# Antibody Fv replacements against an alphaproteobacterial membrane protein

The target was a membrane protein from Alphaproteobacteria.

Target sequence: MVAHGNQRNKWRREAFIEAYGPGRFTIGDRVINGALLVLPDRWIPLDVAKFDHLDEDILTAIKPLMDGLDILLIGTGASMALIPGYVREWALAAHMSMDPMDSGAAARTFNVLLSEERRVAALLFPV

Starting heavy chain (HC) and light chain (LC), each numbered sequentially: VH: EVQLVESGGGLVQPGGSLRLSCAASGYISENAWMHWVRQAPGKGLEWVGMIDPYDGDTRFNPNFKDRFTISADTSKNTAYLQMNSLRAEDTAVYYCATDRGVFQFLYYWGQGTLVTVSS VL: DIQMTQSPSSLSASVGDRVTITCKSSQSIYYSEYKSNLLAWYQQKPGKAPKLLIYWASNLKSGVPSRFSGSGSGTDFTLTISSLQPEDFATYYCQQSYDTPWTFGQGTKVEIK

This is the structural model for those sequences.
């Protein structure tokens, strides 16, 4: 048992992406509907379902979690989407190398980079 | 766009029971919790409790834990507040609200439903 | 429980005035994992639900006018409205989410002079 504050943290330690499909991802034994942020040691469901609904409040809230990471994979859905300027500017301010691709590619690349102990995060939107 | 709609409010006698519903539309992340917040007439906001719809884990304001329960039905995207042994001081507008994943603040609010406890 | 104390409980002001509302927590609400104070400010107009203005003490929610700002850390927090507008006459609440039960300040009613 770690801290007294913020007793609702239920994140899992492993972040290996087991599967993906329409509208969902599987990490460990859990099926997650919608978008997520995957970190080397945990994952967080996001309050959006589609890449084009991403907003600056979500980016602001996750920025502290990017500390110590170098690479941000962005899985934009079934196919790679254009990255809005505010997302690109955010990644630069967070000192992250941003790499957009379709979500299947992002999930597979994340697992590879994680297994190589790289400092990677993945922002994933379902197909 | 997330929208929350409360229902089930009304007039009830002291000692009675009432179940409030909060129906959500739009996408809500699995890291988000559903909250109930109440406001007595002319008074401030009071947090009642919250539920994690994913596994049913609940946290309550200690003032309510013996009389109120919170539940959720994820198939209907709906949370419930069961209120028992109601008292006059429970008269209030009851709001449901959701936080937004890691944000841990009340981002989306319903319109509220009035509960009046009176003889 | 973490108590949240707002000051003043009410104030009267004119359009164009600078308004300052303070909120004090009974203990620190800084959460080191997020490097943020878990404090929010809400605006509520009569007959309406509260509306989020500021989260994590100083982050303005998207769509909220820039005349609103938040500051402070640890236990002492401030909401500032730099030039009060007619639509800003409302009651304002601070709220901590550091620990359960989540708690609100008593509210500050901003009225037209």
């Amino acid at each position: 048992m770690v801290a007294h504050g913020n007793q609702r943290n239920k994140w899992r330690r492993e972040a290996f992406i087991e599967a993906y499909g329409p509208g969902r991802f599987t990490i460990g034994d859990r099926v997650i509907n919608g978008a997520l942020l995957v970190l080397p040691d945990r994952w967080i469901p996001l309050d959006v379902a589609k890449f084009d609904h991403l907003d600056e409040d979500i980016l602001t809230a996750i920025k502290p979690l990017m500390d110590g990471l170098d690479i941000l994979l962005i899985g934009t859905g079934a196919s790679m989407a254009l990255i809005p300027g505010y997302v690109r500017e955010w990644a630069l301010a967070a000192h992250m190398s941003m790499d957009p691709m379709d979500s299947g590619a992002a999930a597979r690349t994340f697992n590879v980079l994680l297994s190589e102990e790289r400092r990677v995060a993945a922002l994933l939107f379902p197909v | 766009e997330v929208q929350l709609v409360e229902s089930g409010g009304g007039l009830v006698q002291p000692g009675g029971s009432l179940r409030l519903s909060c129906a959500a539309s739009g996408y809500i992340s699995e890291n988000a919790w559903m909250h109930w917040v109440r406001q007595a007439p002319g008074k401030g906001l009071e947090w009642v409790g919250m539920i994690d719809p994913y596994d049913g884990d609940t946290r309550f304001n200690p003032n309510f834990k013996d009389r109120f329960t919170i539940s959720a039905d994820t198939s209907k995207n709906t949370a419930y507040l069961q209120m028992n042994s109601l008292r006059a001081e429970d008269t209030a507008v009851y709001y449901c609200a959701t936080d937004r994943g890691v944000f841990q603040f009340l981002y989306y609010w319903g319109q509220g439903t009035l509960v009046t406890v009176s003889s | 429980d973490i108590q949240m104390t707002q000051s003043p409980s009410s104030l009267s002001a004119s359009v164009g005035d600078r308004v300052t509302i303070t909120c004090k927590s009974s203990q620190s609400i800084y959460y080191s994992e997020y490097k943020s104070n878990l404090l929010a400010w809400y605006q509520q107009k009569p007959g309406k639900a509260p509306k989020l203005l500021i989260y994590w003490a100083s982050n303005l929610k998207s769509g909220v006018p820039s005349r609103f700002s938040g500051s402070g850390s640890g236990t002492d927090f401030t909401l500032t409205i730099s030039s009060l507008q007619p639509e800003d006459f409302a009651t304002y609440y601070c709220q901590q989410s550091y620990d359960t039960p989540w708690t609100f300040g008593q509210g500050t009613k901003v009225e037209i002079k």

All structures and changes in binding were computed predictions, and none was checked by experiment.

## LC Glu33Lys

LC Glu33Lys was predicted to bind far more weakly than the starting design, the initial running best. The glutamate had formed a salt bridge with target Arg42, and the candidate had no reliable pose. Lysine probably turned that attraction into repulsion.

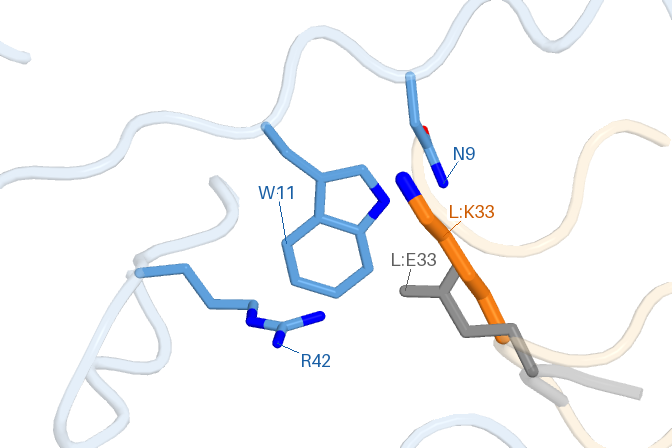
LC Glu33Lys, with the old side chain in gray, the new in orange, and target Asn9, Trp11 and Arg42 in blue. Only one of the repeated predictions is pictured each time, with dashes for its possible hydrogen bonds; the text follows the consensus of the predictions, so the two can differ.

## LC Tyr55Thr and Tyr98Lys

Together, LC Tyr55Thr and Tyr98Lys scored below the running best. The tyrosines had rested against target Asp57 and Gly5, respectively, and neither successor held a stable contact. The pose shifted, and HC Glu30 lost its hydrogen bond to target Asn33. Either ring may have helped seat the antibody.

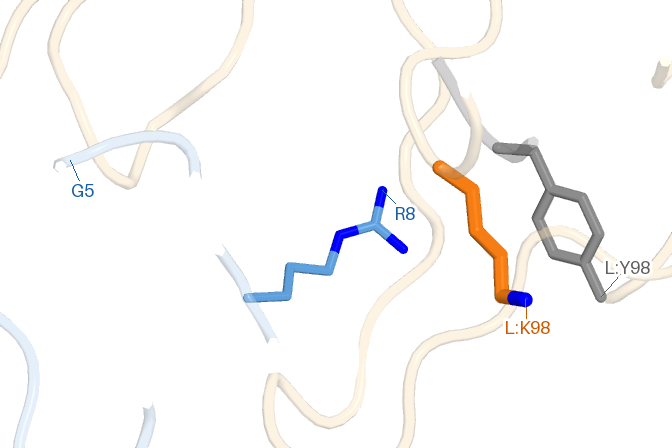
LC Tyr98Lys with target Gly5 and Arg8.

## LC Tyr34His

LC Tyr34His scored about level with the running best and was not kept. Tyrosine had packed against target Leu65, whereas histidine only grazed target Pro64 and Leu65, suggesting that the original contact contributed little.

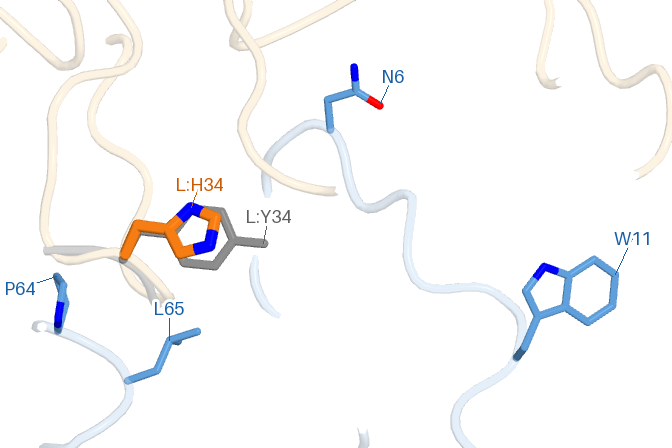
LC Tyr34His with target Trp11, Pro64 and Leu65.

## LC Tyr31Arg

Weaker binding was predicted for LC Tyr31Arg. Its contact moved from target Asn6 to Gln7, while HC Trp33 and Asp57 stopped packing against target Lys10, and HC Met50 left target Arg8. An added positive charge may have suited this basic loop poorly.

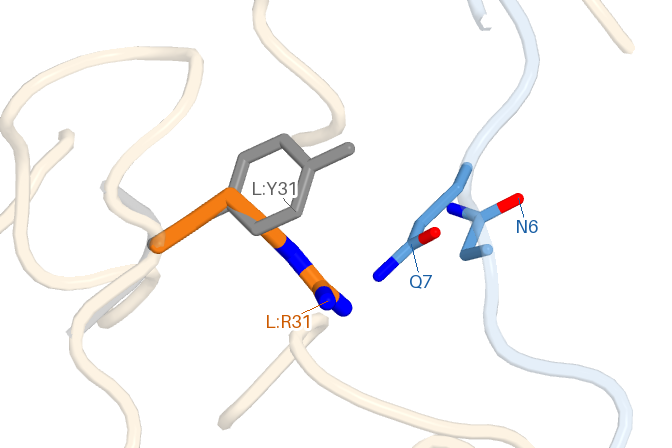
LC Tyr31Arg with target Asn6 and Gln7, the old binder superimposed on the new pose.

## HC Ile28Leu and Tyr107Lys, LC Glu33Arg

The candidate combining HC Ile28Leu, HC Tyr107Lys and LC Glu33Arg scored far below the running best and could not be placed with confidence. HC Ile28 had only brushed target Asp47, but HC Tyr107 had hydrogen-bonded to target Asp57. Charge reversal opposite target Arg42 was again a plausible cause, though not isolated here.

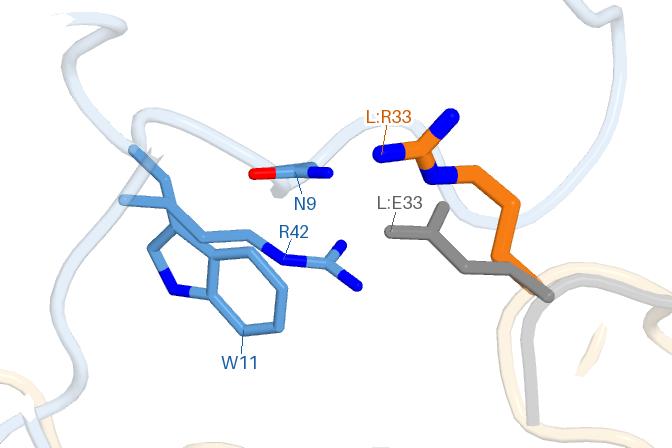
LC Glu33Arg superimposed on the earlier pose, with target Asn9, Trp11 and Arg42.

## HC Asp55Phe

HC Asp55Phe was predicted to bind more weakly, and its pose was uncertain. The aspartate had joined HC Asp52 and Asp57 in salt bridges to target Lys10. A bulky, uncharged ring probably disrupted this acidic cluster.

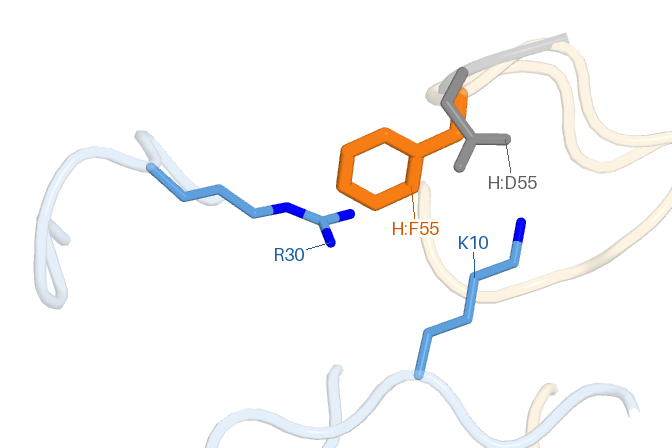
HC Asp55Phe overlaid on the earlier pose, with target Lys10 and Arg30.

## LC Tyr34Leu and Tyr55Ser

LC Tyr34Leu with Tyr55Ser left predicted binding about unchanged, and neither was retained. Leucine lay against target Trp11 instead of Leu65, while serine gave up the packing against target Asp57. HC Arg100 gained a salt bridge to that aspartate, and HC Tyr27 lost its packing along target Asp47 to Ala49. Gains and losses may have cancelled.

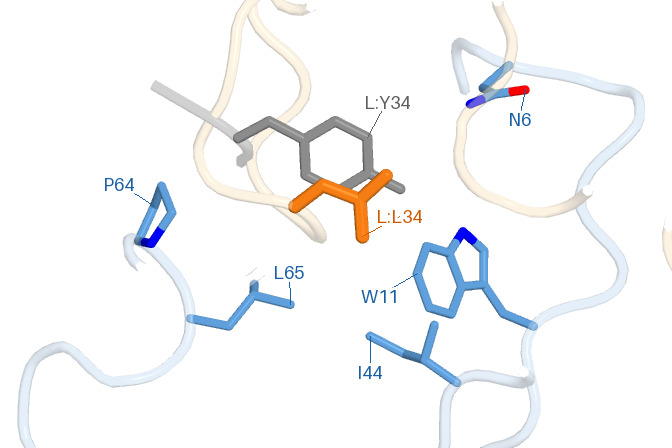
LC Tyr34Leu with target Trp11, Ile44 and Leu65.

## LC Tyr55Arg and Trp56Phe

With LC Tyr55Arg and Trp56Phe, the candidate scored far below the running best. The original rings had covered target Asp57 and Ala61, respectively, and no dependable pose emerged without them. Although arginine could in principle pair with aspartate, this helix may have been better served by broad aromatic surfaces.

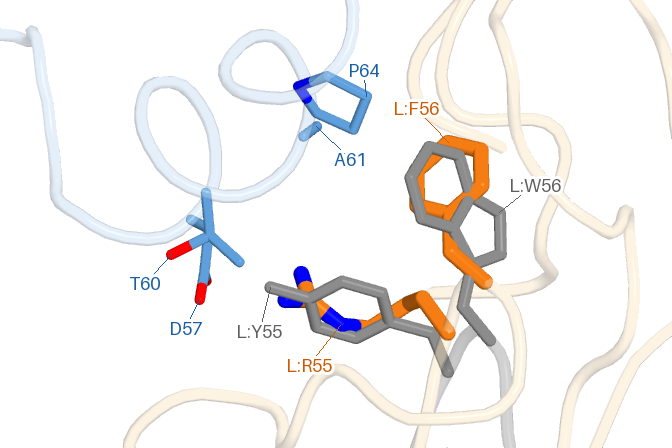
LC Tyr55Arg and Trp56Phe with target Asp57, Thr60, Ala61 and Pro64.

## HC Arg100Leu and Val102Thr

Far weaker binding was predicted for HC Arg100Leu with Val102Thr, and the placement was unreliable. The arginine had formed salt bridges with target Asp47 and Asp55 and leaned on target Ile58, while the valine had contacted target Trp11 and Ile44. Either the lost charge or the new hydroxyl beside nonpolar residues could have been responsible.

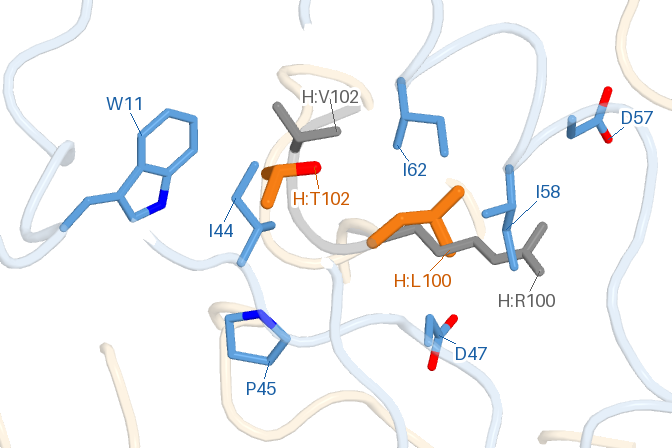
HC Arg100Leu and Val102Thr overlaid on the earlier pose, with target Trp11, Ile44, Asp47 and Ile58.

## HC Glu30Ser and Tyr54Gly, LC Glu33Gln

HC Glu30Ser, HC Tyr54Gly and LC Glu33Gln together scored far below the running best, without a trustworthy pose. In that order, the original residues had hydrogen-bonded to target Asn33, packed against target Arg30 and paired with target Arg42. Shortening the HC side chains and neutralizing the LC glutamate probably weakened separate anchors, in unknown proportions.

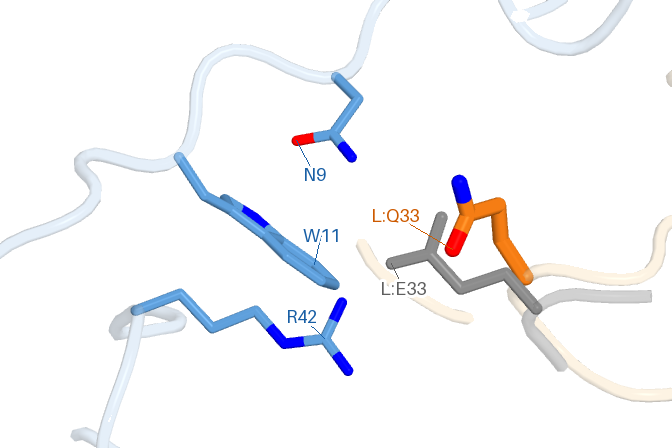
LC Glu33Gln superimposed on the earlier pose, with target Asn9, Trp11 and Arg42.

## HC Arg100Lys and Tyr108Phe

The candidate carrying HC Arg100Lys and Tyr108Phe was predicted to bind far more weakly, and its orientation was unresolved. The tyrosine had only skimmed target Asp47, making the arginine the likelier loss. Lysine kept the charge but lacked the broad guanidinium group that had linked target Asp47 and Asp55.

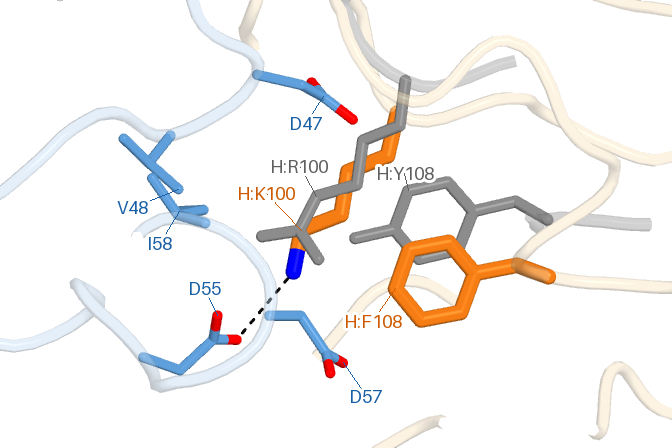
HC Arg100Lys and Tyr108Phe with target Asp47, Asp55 and Ile58.

## HC Tyr27Met, LC Tyr34Met and Ser58Lys

HC Tyr27Met, LC Tyr34Met and LC Ser58Lys together scored above the running best and were carried forward. LC Met34 kept the contact with target Leu65 and also reached target Trp11, perhaps because a flexible nonpolar chain could span both. HC Met27 gave up the tyrosine's hydrogen bond to the target Asn33 backbone and its packing along target Asp47 to Ala49. LC position 58 made no lasting contact before or after.

Elsewhere, HC Asn31 gained a hydrogen bond to the target Leu46 backbone, and HC Tyr107 settled against target Asp57. No single replacement could be credited.

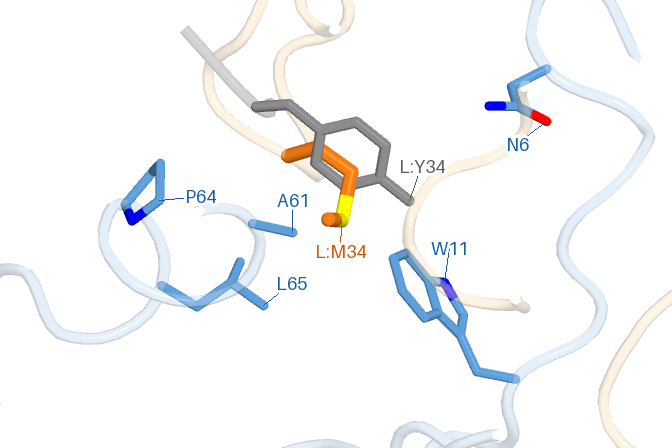
LC Tyr34Met with target Trp11, Pro64 and Leu65.

## HC Val102Gly

HC Val102Gly was predicted to bind far more tightly and became the running best. Valine had packed against target Ile44, whereas glycine formed a backbone-to-backbone hydrogen bond with target Pro45. HC Phe103 now reached target Ile44, and HC Asn31 and Tyr54 gained hydrogen bonds to the backbones of target Asn33 and Val31, respectively.

Removing a side chain branched close to the backbone may have let the loop sit closer. This apparently outweighed the contacts lost between HC Asn31 and target Arg8, and between LC Tyr55 and target Ala61.

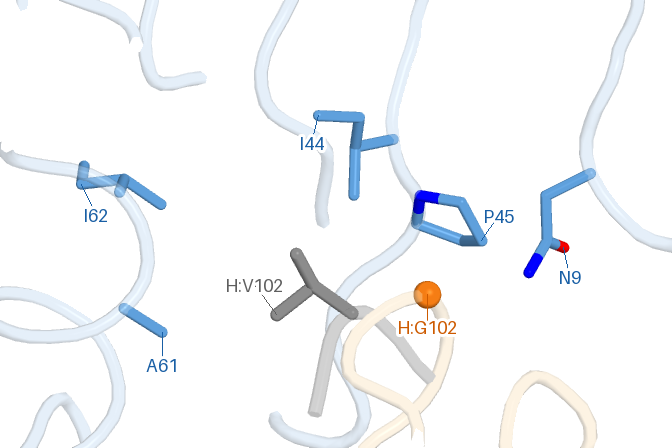
HC Val102Gly with target Ile44, Pro45, Ala61 and Ile62.

## HC Met27Tyr, Trp33Glu and Phe103Gly

Combining HC Met27Tyr, Trp33Glu and Phe103Gly gave a candidate that scored far below the running best and lacked a credible pose. The methionine had by then touched target His53, and the tryptophan had lain against target Arg8. The phenylalanine had covered target Ile44, Leu46, Ala61 and Ile62. Uncovering that hydrophobic patch was a likely cost, although the replacements were not separated.

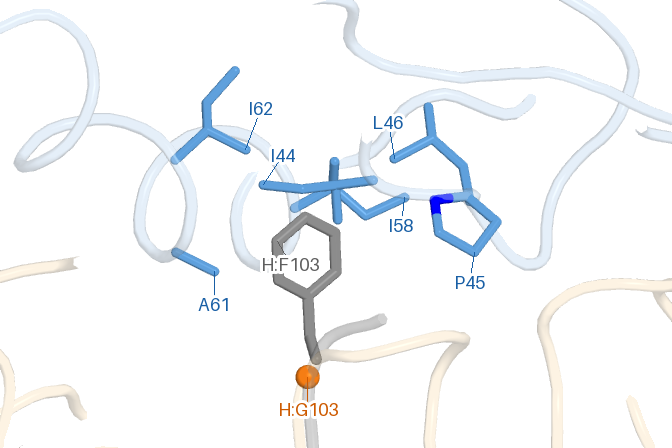
HC Phe103Gly overlaid on the earlier pose, with target Ile44, Leu46, Ala61 and Ile62.

## HC Gly102Gln and LC Ser62Thr

HC Gly102Gln with LC Ser62Thr scored above the running best, and both were kept. Glutamine exchanged glycine's bond to target Pro45 for packing against target Trp11, so neither that bond nor minimal size appeared essential. Threonine retained serine's backbone hydrogen bond to target Asp57 and also bonded through its side chain.

The pose shifted, bringing HC Met27 and Ile28 onto target Asp47 in place of HC Ser29, while HC Trp33 and Met50 left target Arg8. Either replacement could have driven the gain.

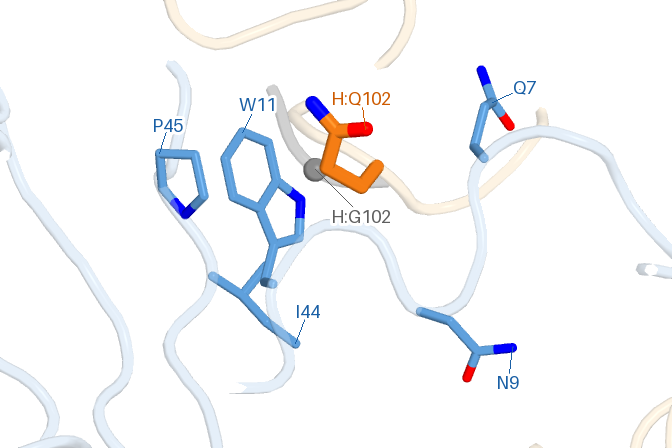
HC Gly102Gln with target Trp11, Ile44 and Pro45.

## The resulting design

The overall best carried HC Tyr27Met and Val102Gln with LC Tyr34Met, Ser58Lys and Ser62Thr. It was predicted to bind far more tightly than the start, with a confidently modelled interface.

Final sequence: VH: EVQLVESGGGLVQPGGSLRLSCAASGMISENAWMHWVRQAPGKGLEWVGMIDPYDGDTRFNPNFKDRFTISADTSKNTAYLQMNSLRAEDTAVYYCATDRGQFQFLYYWGQGTLVTVSS VL: DIQMTQSPSSLSASVGDRVTITCKSSQSIYYSEMKSNLLAWYQQKPGKAPKLLIYWAKNLKTGVPSRFSGSGSGTDFTLTISSLQPEDFATYYCQQSYDTPWTFGQGTKVEIK

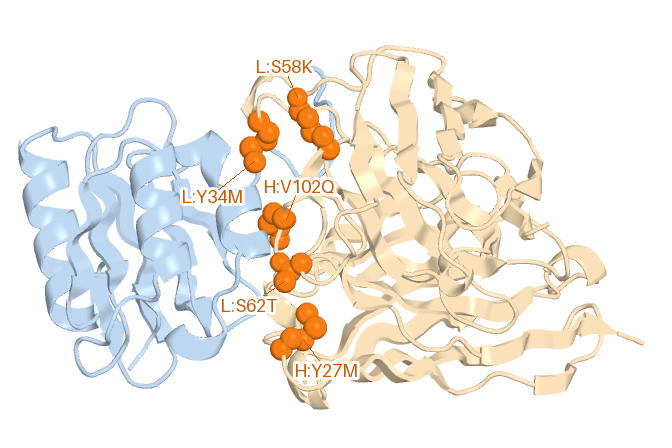
The final complex, with the target pale blue, the binder pale orange and side chains that differ from the start as orange spheres.

## What the predictions favored

The predictions favored matched charges: arginine at HC 100 for target Asp47 and Asp55, glutamate at LC 33 for target Arg42 and Arg12, and aspartates at HC 52, 55 and 57 around target Lys10. Among these, only LC 33 and HC 55 were tested alone.

They also favored aromatic cover, with HC Phe103 on the hydrophobic patch and HC Tyr107 and LC Trp56 along the target helix, although this evidence came from combined replacements. LC 34 tolerated several side chains, with methionine reaching both target Trp11 and Leu65. The clearest single gain came from exchanging valine for glycine at HC 102. Glutamine, likewise unbranched near the backbone, did better still when paired with LC Thr62.

Changes to avoid were positive charge at LC 31 or 33, a hydrophobic ring within the acidic cluster, and probably the removal of HC Phe103 or of HC Arg100, even in exchange for lysine.